# Reshaping an antibody against an Aspergillus lipocalin-like protein

Let us begin with a methionine, whose flexible, greasy side chain sat at the very end of our target chain. That target was a lipocalin-like domain-containing protein from Aspergillus, and our binder was an antibody Fv.

Target: MPSATGALSANFNNFTGKWNVEGYEAELHGNFSQSVENWQSDATLEYDNVQDLVGTFSVQSGPSYVGVLDISLTLTNQAGKQIKITGPLSSPISQRTPIAGQGSWSIRM

Starting antibody: VH: EVQLVESGGGLVQPGGSLRLSCAASGFTLYDYVMHWVRQAPGKGLEWVASIYPKKDKTSYADSVKGRFTISADTSKNTAYLQMNSLRAEDTAVYYCARLMSETYIIGVEDGMAYWGQGTLVTVSS VL: DIQMTQSPSSLSASVGDRVTITCRASQSNDGNKVAWYQQKPGKAPKLLIYSDDKLQSGVPSRFSGSRSGTDFTLTISSLQPEDFATYYCQQGWVGLPYTFGQGTKVELK

Co-folded model of the target and the binder:
Amino acid sequence: MPSATGALSANFNNFTGKWNVEGYEAELHGNFSQSVENWQSDATLEYDNVQDLVGTFSVQSGPSYVGVLDISLTLTNQAGKQIKITGPLSSPISQRTPIAGQGSWSIRM
Amino acid sequence: EVQLVESGGGLVQPGGSLRLSCAASGFTLYDYVMHWVRQAPGKGLEWVASIYPKKDKTSYADSVKGRFTISADTSKNTAYLQMNSLRAEDTAVYYCARLMSETYIIGVEDGMAYWGQGTLVTVSS
Amino acid sequence: DIQMTQSPSSLSASVGDRVTITCRASQSNDGNKVAWYQQKPGKAPKLLIYSDDKLQSGVPSRFSGSRSGTDFTLTISSLQPEDFATYYCQQGWVGLPYTFGQGTKVELK
Repeated sequence: MPSATGALSANFNNFTGKWNVEGYEAELHGNFSQSVENWQSDATLEYDNVQDLVGTFSVQSGPSYVGVLDISLTLTNQAGKQIKITGPLSSPISQRTPIAGQGSWSIRM
Repeated sequence: EVQLVESGGGLVQPGGSLRLSCAASGFTLYDYVMHWVRQAPGKGLEWVASIYPKKDKTSYADSVKGRFTISADTSKNTAYLQMNSLRAEDTAVYYCARLMSETYIIGVEDGMAYWGQGTLVTVSS
Repeated sequence: DIQMTQSPSSLSASVGDRVTITCRASQSNDGNKVAWYQQKPGKAPKLLIYSDDKLQSGVPSRFSGSRSGTDFTLTISSLQPEDFATYYCQQGWVGLPYTFGQGTKVELK
């Protein structure tokens, strides 16, 4: 499964991320369904095809969490494709929190 | 005023080569995605190739991949389409086109707002 | 590849008629937008509509675009003599070629 290293961070319930994916600048932003402590991660993006990094997505409740030392997000786009984001936190947070949410991609050349 | 002027079309035999030019004025070619779009006589529009000089990114239609090469000379503000191994089905008017803005979003969130008048390529024995 | 099927291939209409042209995409994602072009004989195409429903500068307001799922529609609310032309839809996806519909010729009765 192809992967790219980049960054993901959250401030209140708002999250933003950026990766270089096959020479494209892939950005996402969105909101979790609940607020979490602020965090940052050098996050890895796992994807099948770069074409999946477009449009809106949901953050799947169940597999997705912001943990004490790491994050794991499973995104599902409008075509039903899953994208996975995992990474360590730059600083720990107090408590592991299961999450859901929604957002959108912005892809640049 | 944004202008695009194609040149380099002509009559060529199958298997031959031709280089098209798209001279741009009124904007800096380096900053924009440029396209080549062709139209066979009496037929519809077909995208051929794209270049984004700022990111050194190119892409090609399957029908021309391996035979055509898009390039840009930013010092001359000119894009090129090198066409090799030409076939009869490559006969068309070739347009160059620019998107509305310095686009960095993939897809048709922007449109091809500026077009040249086209240059005819005829591939015939 | 995304296939764009445009209908009808041609139509005849009178000045003042409401004209509707449809493109259907073989699949849809809300991150993929459609543009519409007008082309008169011997001329380059002219952009009418971008991003599904946004009117290009200088284009008369009788032109409009809309989207419903995989169906994209160009509407001319009151056909004028200068509107006889061939119309094309277009869309592109990250990593896939740009795709034009095959065109719709509008003939003025």

All structures and outcomes here were computed, and none was measured. H: and L: mark the antibody's heavy and light chains, each numbered sequentially; residues without a prefix belong to the target.

Initially, H:Y52, H:K55 and H:I106 surrounded that methionine, M109. L:V94 lay against Y24, V50 and I107, while L:D30 hydrogen-bonded to T56. A script chose the mutations, always applying them to the best design so far, the reference.

## H:Y52->N, H:Y104->V, L:D30->E and L:G31->D

Given these mutations, the mutant was expected to bind less well than the reference. In CDR-H2, H:Y52 had covered M109, whose backbone paired with that of H:Y104. In CDR-L1, L:D30 had bonded to T56. No reliable pose emerged, so I can only suggest that losing a ring or lengthening the acid spoiled the fit.

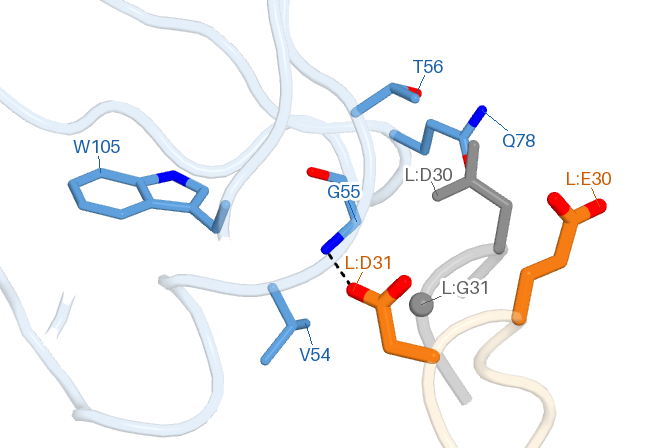
L:D30->E and L:G31->D near G55, T56 and Q78, with old side chains gray, new ones orange and target residues blue. Here and below, any dashes link polar atoms that lie close in one sampled model; the text goes by what most predictions agree on, which may be fewer bonds.

## H:Y52->L, L:N29->R and L:G31->R

With this set, predicted binding was disfavoured. L:N29 and L:G31 had only grazed the target around G55, and arginines may have been too bulky there. The ring beside M109 was also gone, and an uncertain pose left the cause open.

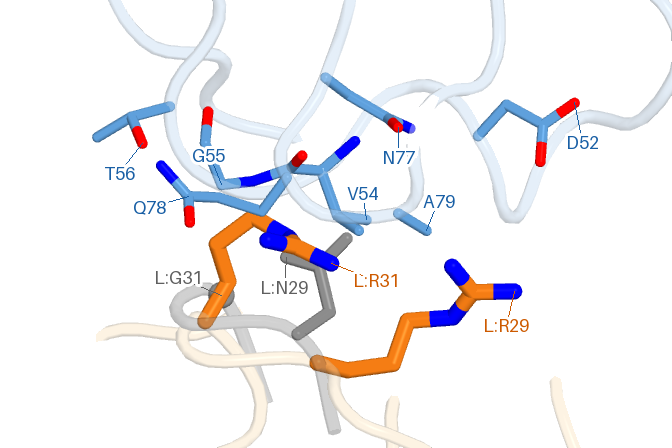
L:N29->R and L:G31->R near V54, G55 and Q78, overlaid on the earlier pose.

## H:V33->L, H:K57->Y and L:G95->H

Against the reference, this mutant was predicted to be worse. H:K57 had rested on Y24, H:V33 had brushed M109, and L:G95 had skimmed Y24 and Q51. Every replacement added bulk, so crowding was plausible, but the model offered no dependable placement.

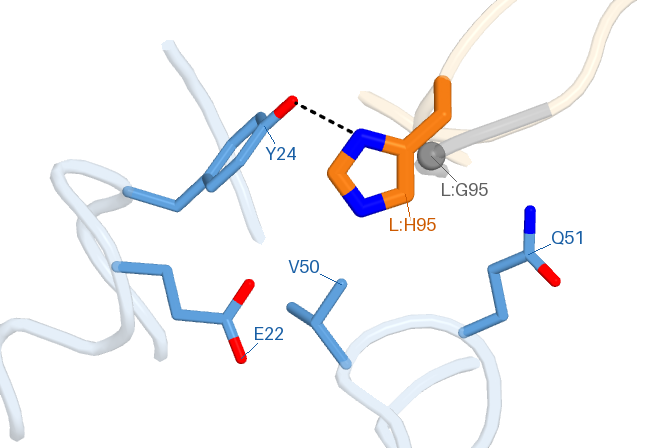
L:G95->H beside Y24, V50 and Q51.

## H:K55->M, H:I106->M and L:N29->H

These mutations reduced predicted engagement. H:K55 had formed a salt bridge with E25, which neutral methionine could not provide. In CDR-H3, branched H:I106 had nestled among Y24, I107 and M109. Either loss might have mattered, though the complex was too uncertain to tell.

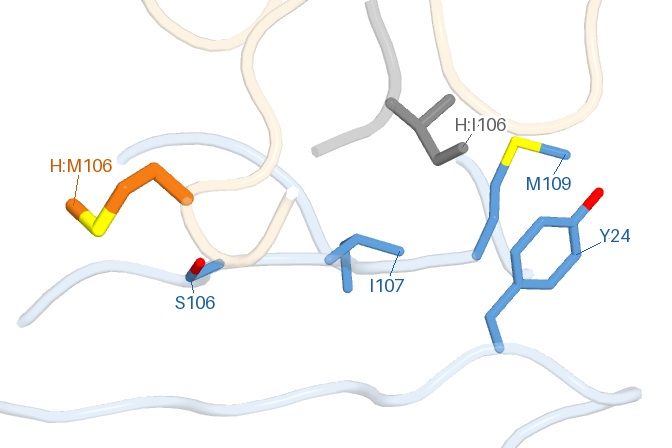
H:I106->M near Y24, I107 and M109, overlaid on the earlier pose.

## H:K57->R, H:M100->L, L:N32->Y and L:W93->D

Given this combination, the mutant was expected to surpass the reference in binding, and it became the new reference. Where lysine had simply leaned on Y24, H:R57 also hydrogen-bonded to it and to the E22 backbone, and reached M109. Arginine's broad, flat tip suits such combined packing and bonding.

L:Y32 reached a surface that asparagine had not, lying on V54 and bonding to the Q51 backbone. Nearby, L:N29 gained a bond to the V54 backbone, and L:G95 bonded to Q51. H:L100 and L:D93 made no lasting contact. The arginine and tyrosine looked the likeliest contributors, but neither was tested alone.

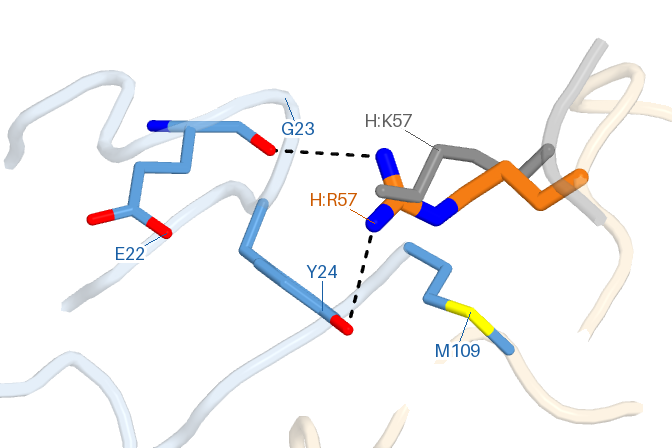
H:K57->R beside E22, Y24 and M109.

## H:Y52->F, H:R57->T, H:Y104->F and L:N29->A

Under these mutations, binding was predicted to be strongly disfavoured, and no convincing pose remained. Threonine was probably too short to bridge E22, Y24 and M109, and alanine lacked the amide of L:N29. Both phenylalanines kept the rings that had met M109 and R108, but dropped their hydroxyls.

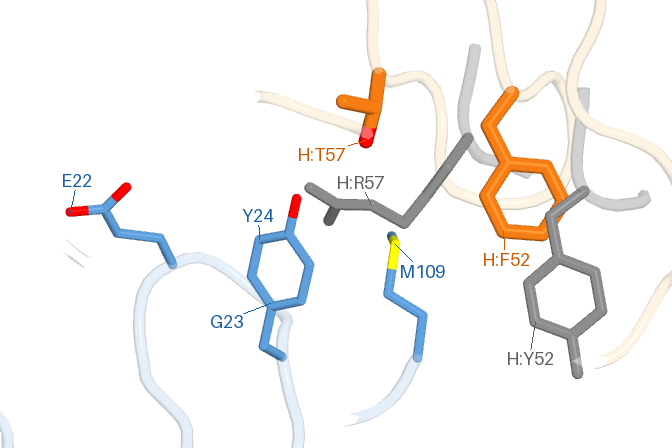
H:R57->T and H:Y52->F near E22, Y24 and M109.

## H:Y104->R, L:N29->R, L:G31->K and L:L96->F

Compared with the reference, predicted binding was far worse. H:Y104 had lain against R108, where arginine could bring repulsion. L:N29 had bonded to V54, and L:L96 had touched Q51; larger residues might have crowded both. Without a trustworthy pose, these remained guesses.

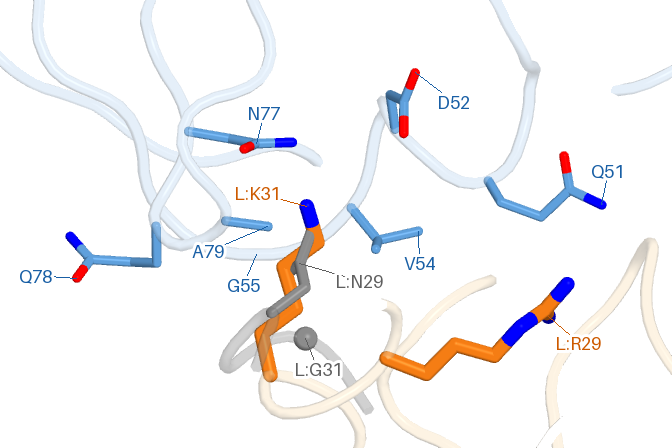
L:N29->R and L:G31->K near V54, G55 and Q78, overlaid on the earlier pose.

## H:K55->T and L:N29->A

The computed effect on engagement was a large reduction. Threonine shortened the side chain resting on M109, while alanine removed the polar group next to the V54 backbone. Notice that every mutant replacing L:N29, with something larger or smaller, had lacked a credible pose, although each carried other mutations too.

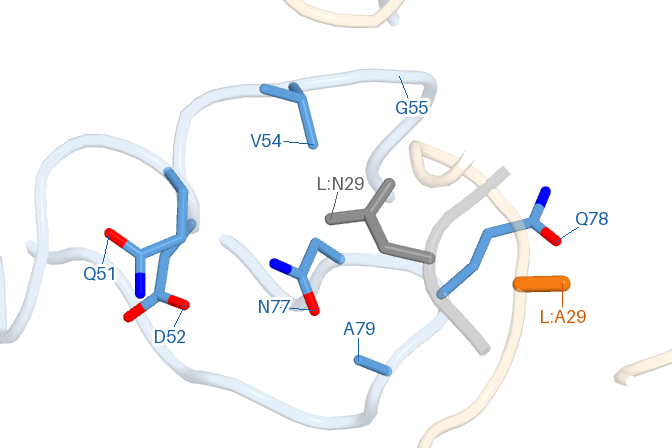
L:N29->A near V54, G55 and N77.

## H:D31->S, H:D56->G and L:P97->R

Given these three, the mutant was expected to bind far better than the reference, and took its place. None of these positions held a steady contact before or after. Elsewhere, L:V94 settled against Q51 and L:L96 against M109, while H:R57 lost its E22 bond and Y24 packing, and H:Y104 eased away from R108. The contacts did not explain so large a gain; altered loop shape or charge might have.

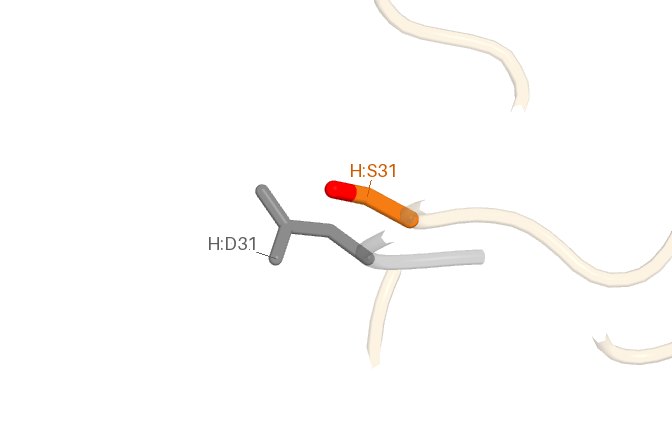
H:D31->S, with no target residue close enough to be drawn.

## L:S28->Q and L:Y32->L

With this pair, predicted binding was heavily disfavoured. L:Q28 merely brushed Q78 and A79, as serine had. L:L32 still covered V54 but, lacking a hydroxyl, lost the bond to the Q51 backbone. L:N29 lost its V54 bond too, although H:R57 regained E22. Greasy contact alone seemed insufficient here.

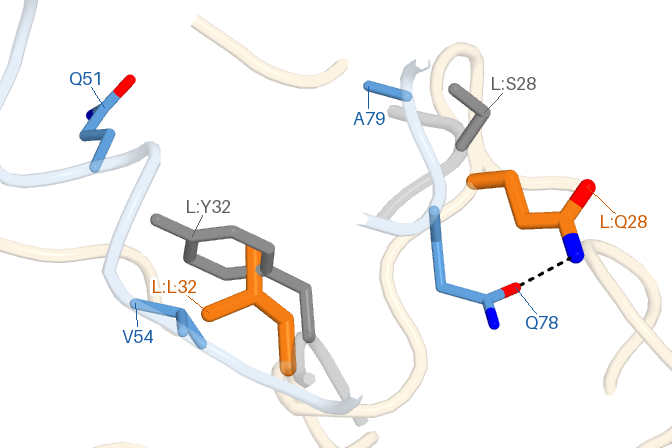
L:Y32->L and L:S28->Q near Q51, V54, Q78 and A79.

## H:Y30->S, H:S31->D, H:L99->D and L:D93->W

Mutant and reference were predicted to bind about equally, so the reference stayed. The heavy-chain positions remained clear of the target. In CDR-L3, L:D93 had by then hydrogen-bonded to Q51, and tryptophan packed there instead. Two of these mutations reversed earlier ones, hinting that neither H:S31 nor L:D93 had been essential.

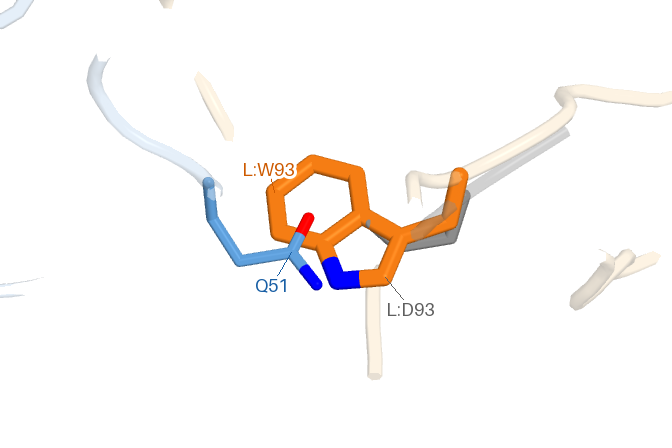
L:D93->W beside Q51.

## L:Y32->L and L:G95->Q

Predicted engagement fell sharply with these mutations. L:Q95 only skimmed Y24 and Q51. Leucine again kept V54 covered, and again the bonds from L:Y32 to Q51 and from L:N29 to V54 vanished, despite added heavy-chain contacts. The same pattern with a different partner mutation pointed toward the missing tyrosine.

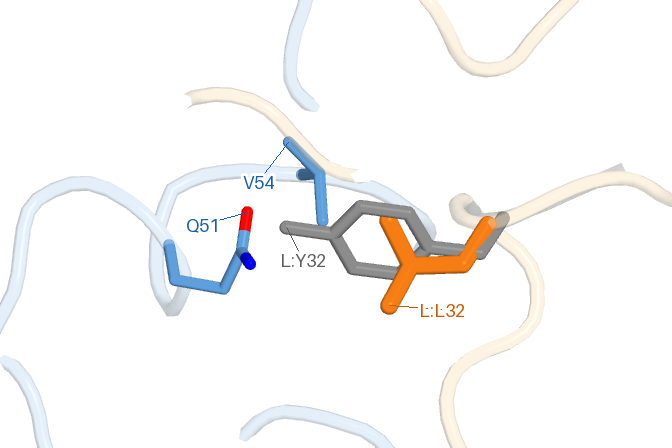
L:Y32->L beside Q51 and V54.

## H:I106->W and H:G107->Y

Given this pair, the mutant was expected to outdo the reference in binding, and was carried forward. H:I106 had packed on Y24 and I107 and paired with the I107 backbone. Tryptophan traded those contacts for packing and hydrogen bonding at S106. H:Y107 lay across R108 and M109, where glycine had only grazed V54.

Aromatic faces suit long arginine and methionine side chains, which may explain the gain, though the two mutations were not separated. H:R57 also recovered its E22 bond and Y24 packing, and the L:V94 backbone bonded to Y24.

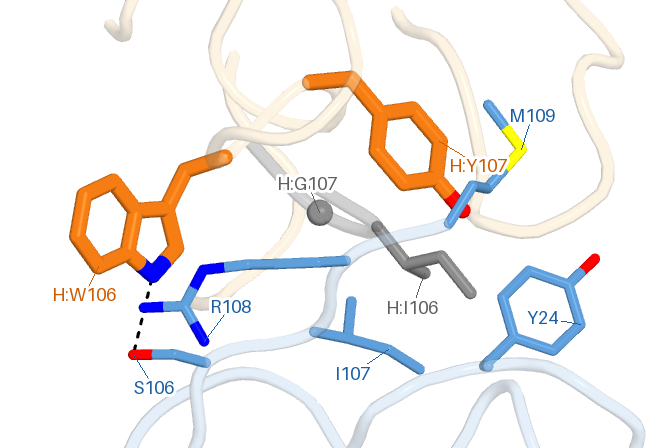
H:I106->W and H:G107->Y near S106, R108 and M109, with the old binder overlaid on the new pose.

## L:Y32->H and L:D93->L

Under these mutations, modelled binding was strongly disfavoured. L:Y32 had bonded to both the side chain and backbone of Q51; the shorter histidine missed the backbone. L:L93 hardly met Q51, much like aspartate. Across the interface, CDR-H3 gained backbone pairing with I107 and M109 but lost packing on S106 and R108, and H:R57 released E22.

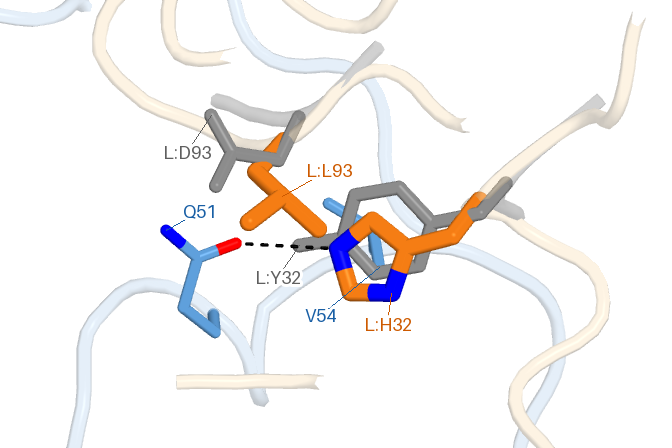
L:Y32->H and L:D93->L near Q51 and V54.

## H:Y104->G, L:S28->Y, L:D30->G and L:G31->L

Set against the reference, this mutant was predicted to be much worse. L:D30 had bonded to the side chain and backbone of T56 and leaned on Q78, and glycine removed its carboxylate. The other positions had made only glancing contact. That loss was my main suspect, but no firm pose was available to check.

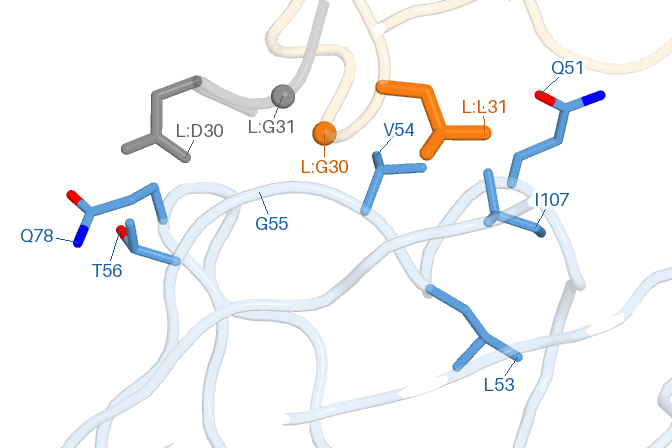
L:D30->G and L:G31->L near G55, T56 and Q78, overlaid on the earlier pose.

## H:I105->R, L:Y32->K and L:L96->Y

The predicted effect here was greatly reduced engagement. H:R105 lost isoleucine's light touch on I107 and R108, while L:Y96 stayed on M109. L:K32 kept the V54 contact and the Q51 backbone bond, but missed the Q51 side chain. That backbone bond therefore did not guarantee a good result. CDR-L1 gained bonds to Q78 and A79, but H:Y107 slipped off R108 and L:V94 lost its Y24 bond.

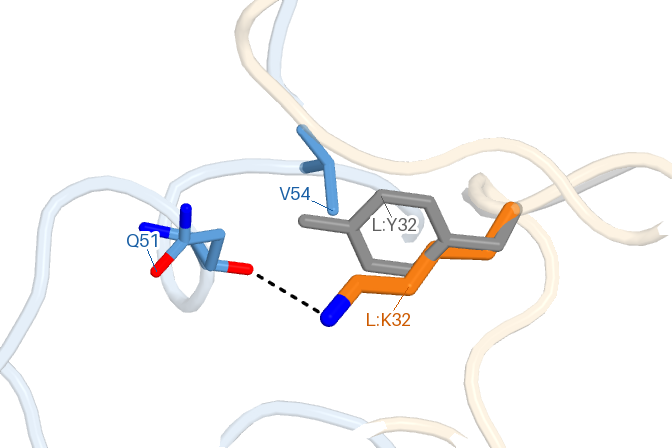
L:Y32->K beside Q51 and V54.

## H:R57->L, H:T103->Y, H:Y107->G and L:V94->L

Given these mutations, the mutant was expected to fall short of the reference in binding. H:L57 kept M109 but lost E22 and Y24. H:G107 gave up R108 and M109, H:W106 stopped packing on S106, and H:Y103 only brushed R108. L:L94 retained valine's contacts and added V54, so the heavy-chain losses seemed the likelier cause.

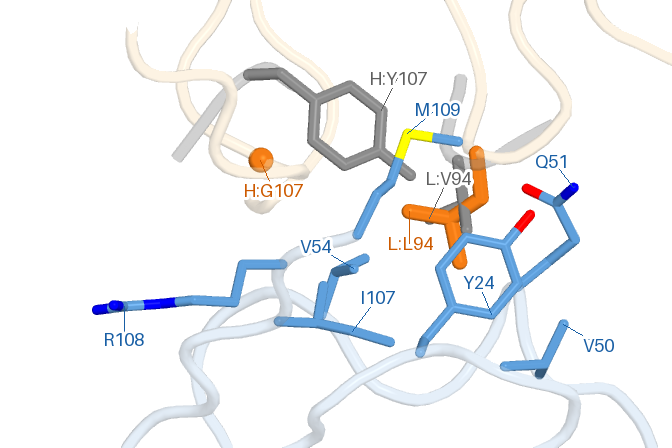
L:V94->L and H:Y107->G near Y24, V54, R108 and M109.

## The design we ended with

The best design was the mutant that introduced H:W106 and H:Y107. It also carried H:S31, H:G56, H:R57, H:L100, L:Y32, L:D93 and L:R97. Its modelled interface was confident, and its predicted binding far exceeded the start's.

Final antibody: VH: EVQLVESGGGLVQPGGSLRLSCAASGFTLYSYVMHWVRQAPGKGLEWVASIYPKKGRTSYADSVKGRFTISADTSKNTAYLQMNSLRAEDTAVYYCARLLSETYIWYVEDGMAYWGQGTLVTVSS VL: DIQMTQSPSSLSASVGDRVTITCRASQSNDGYKVAWYQQKPGKAPKLLIYSDDKLQSGVPSRFSGSRSGTDFTLTISSLQPEDFATYYCQQGDVGLRYTFGQGTKVELK

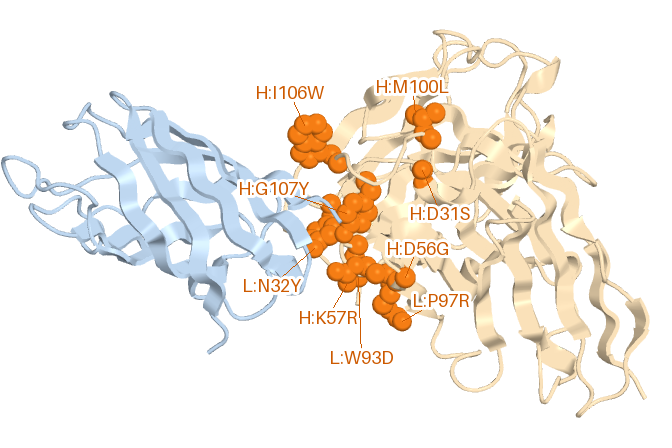
The final complex, with the target pale blue, the binder pale orange and side chains differing from the start as orange spheres.

So what did this target want? On the heavy chain, the predictions favoured surrounding M109 with rings and long side chains: H:Y52, H:K55, H:R57 and H:Y107. Arginine at H:57 also bonded to E22 and Y24, while large aromatics at H:106 and H:107 covered S106 and R108.

On the light chain, they favoured tyrosine at L:32, spanning Q51 and V54, and short polar residues, L:N29 and L:D30, bonding to V54 and T56. Aliphatic side chains completed the interface, with L:V94 against Y24, V50 and I107, and L:L96 on M109.

Because mutations always came in groups, each preference remained an inference. Still, the predictions argued against replacing L:Y32 or L:N29, adding bulk at L:G31, or shortening the side chains around M109.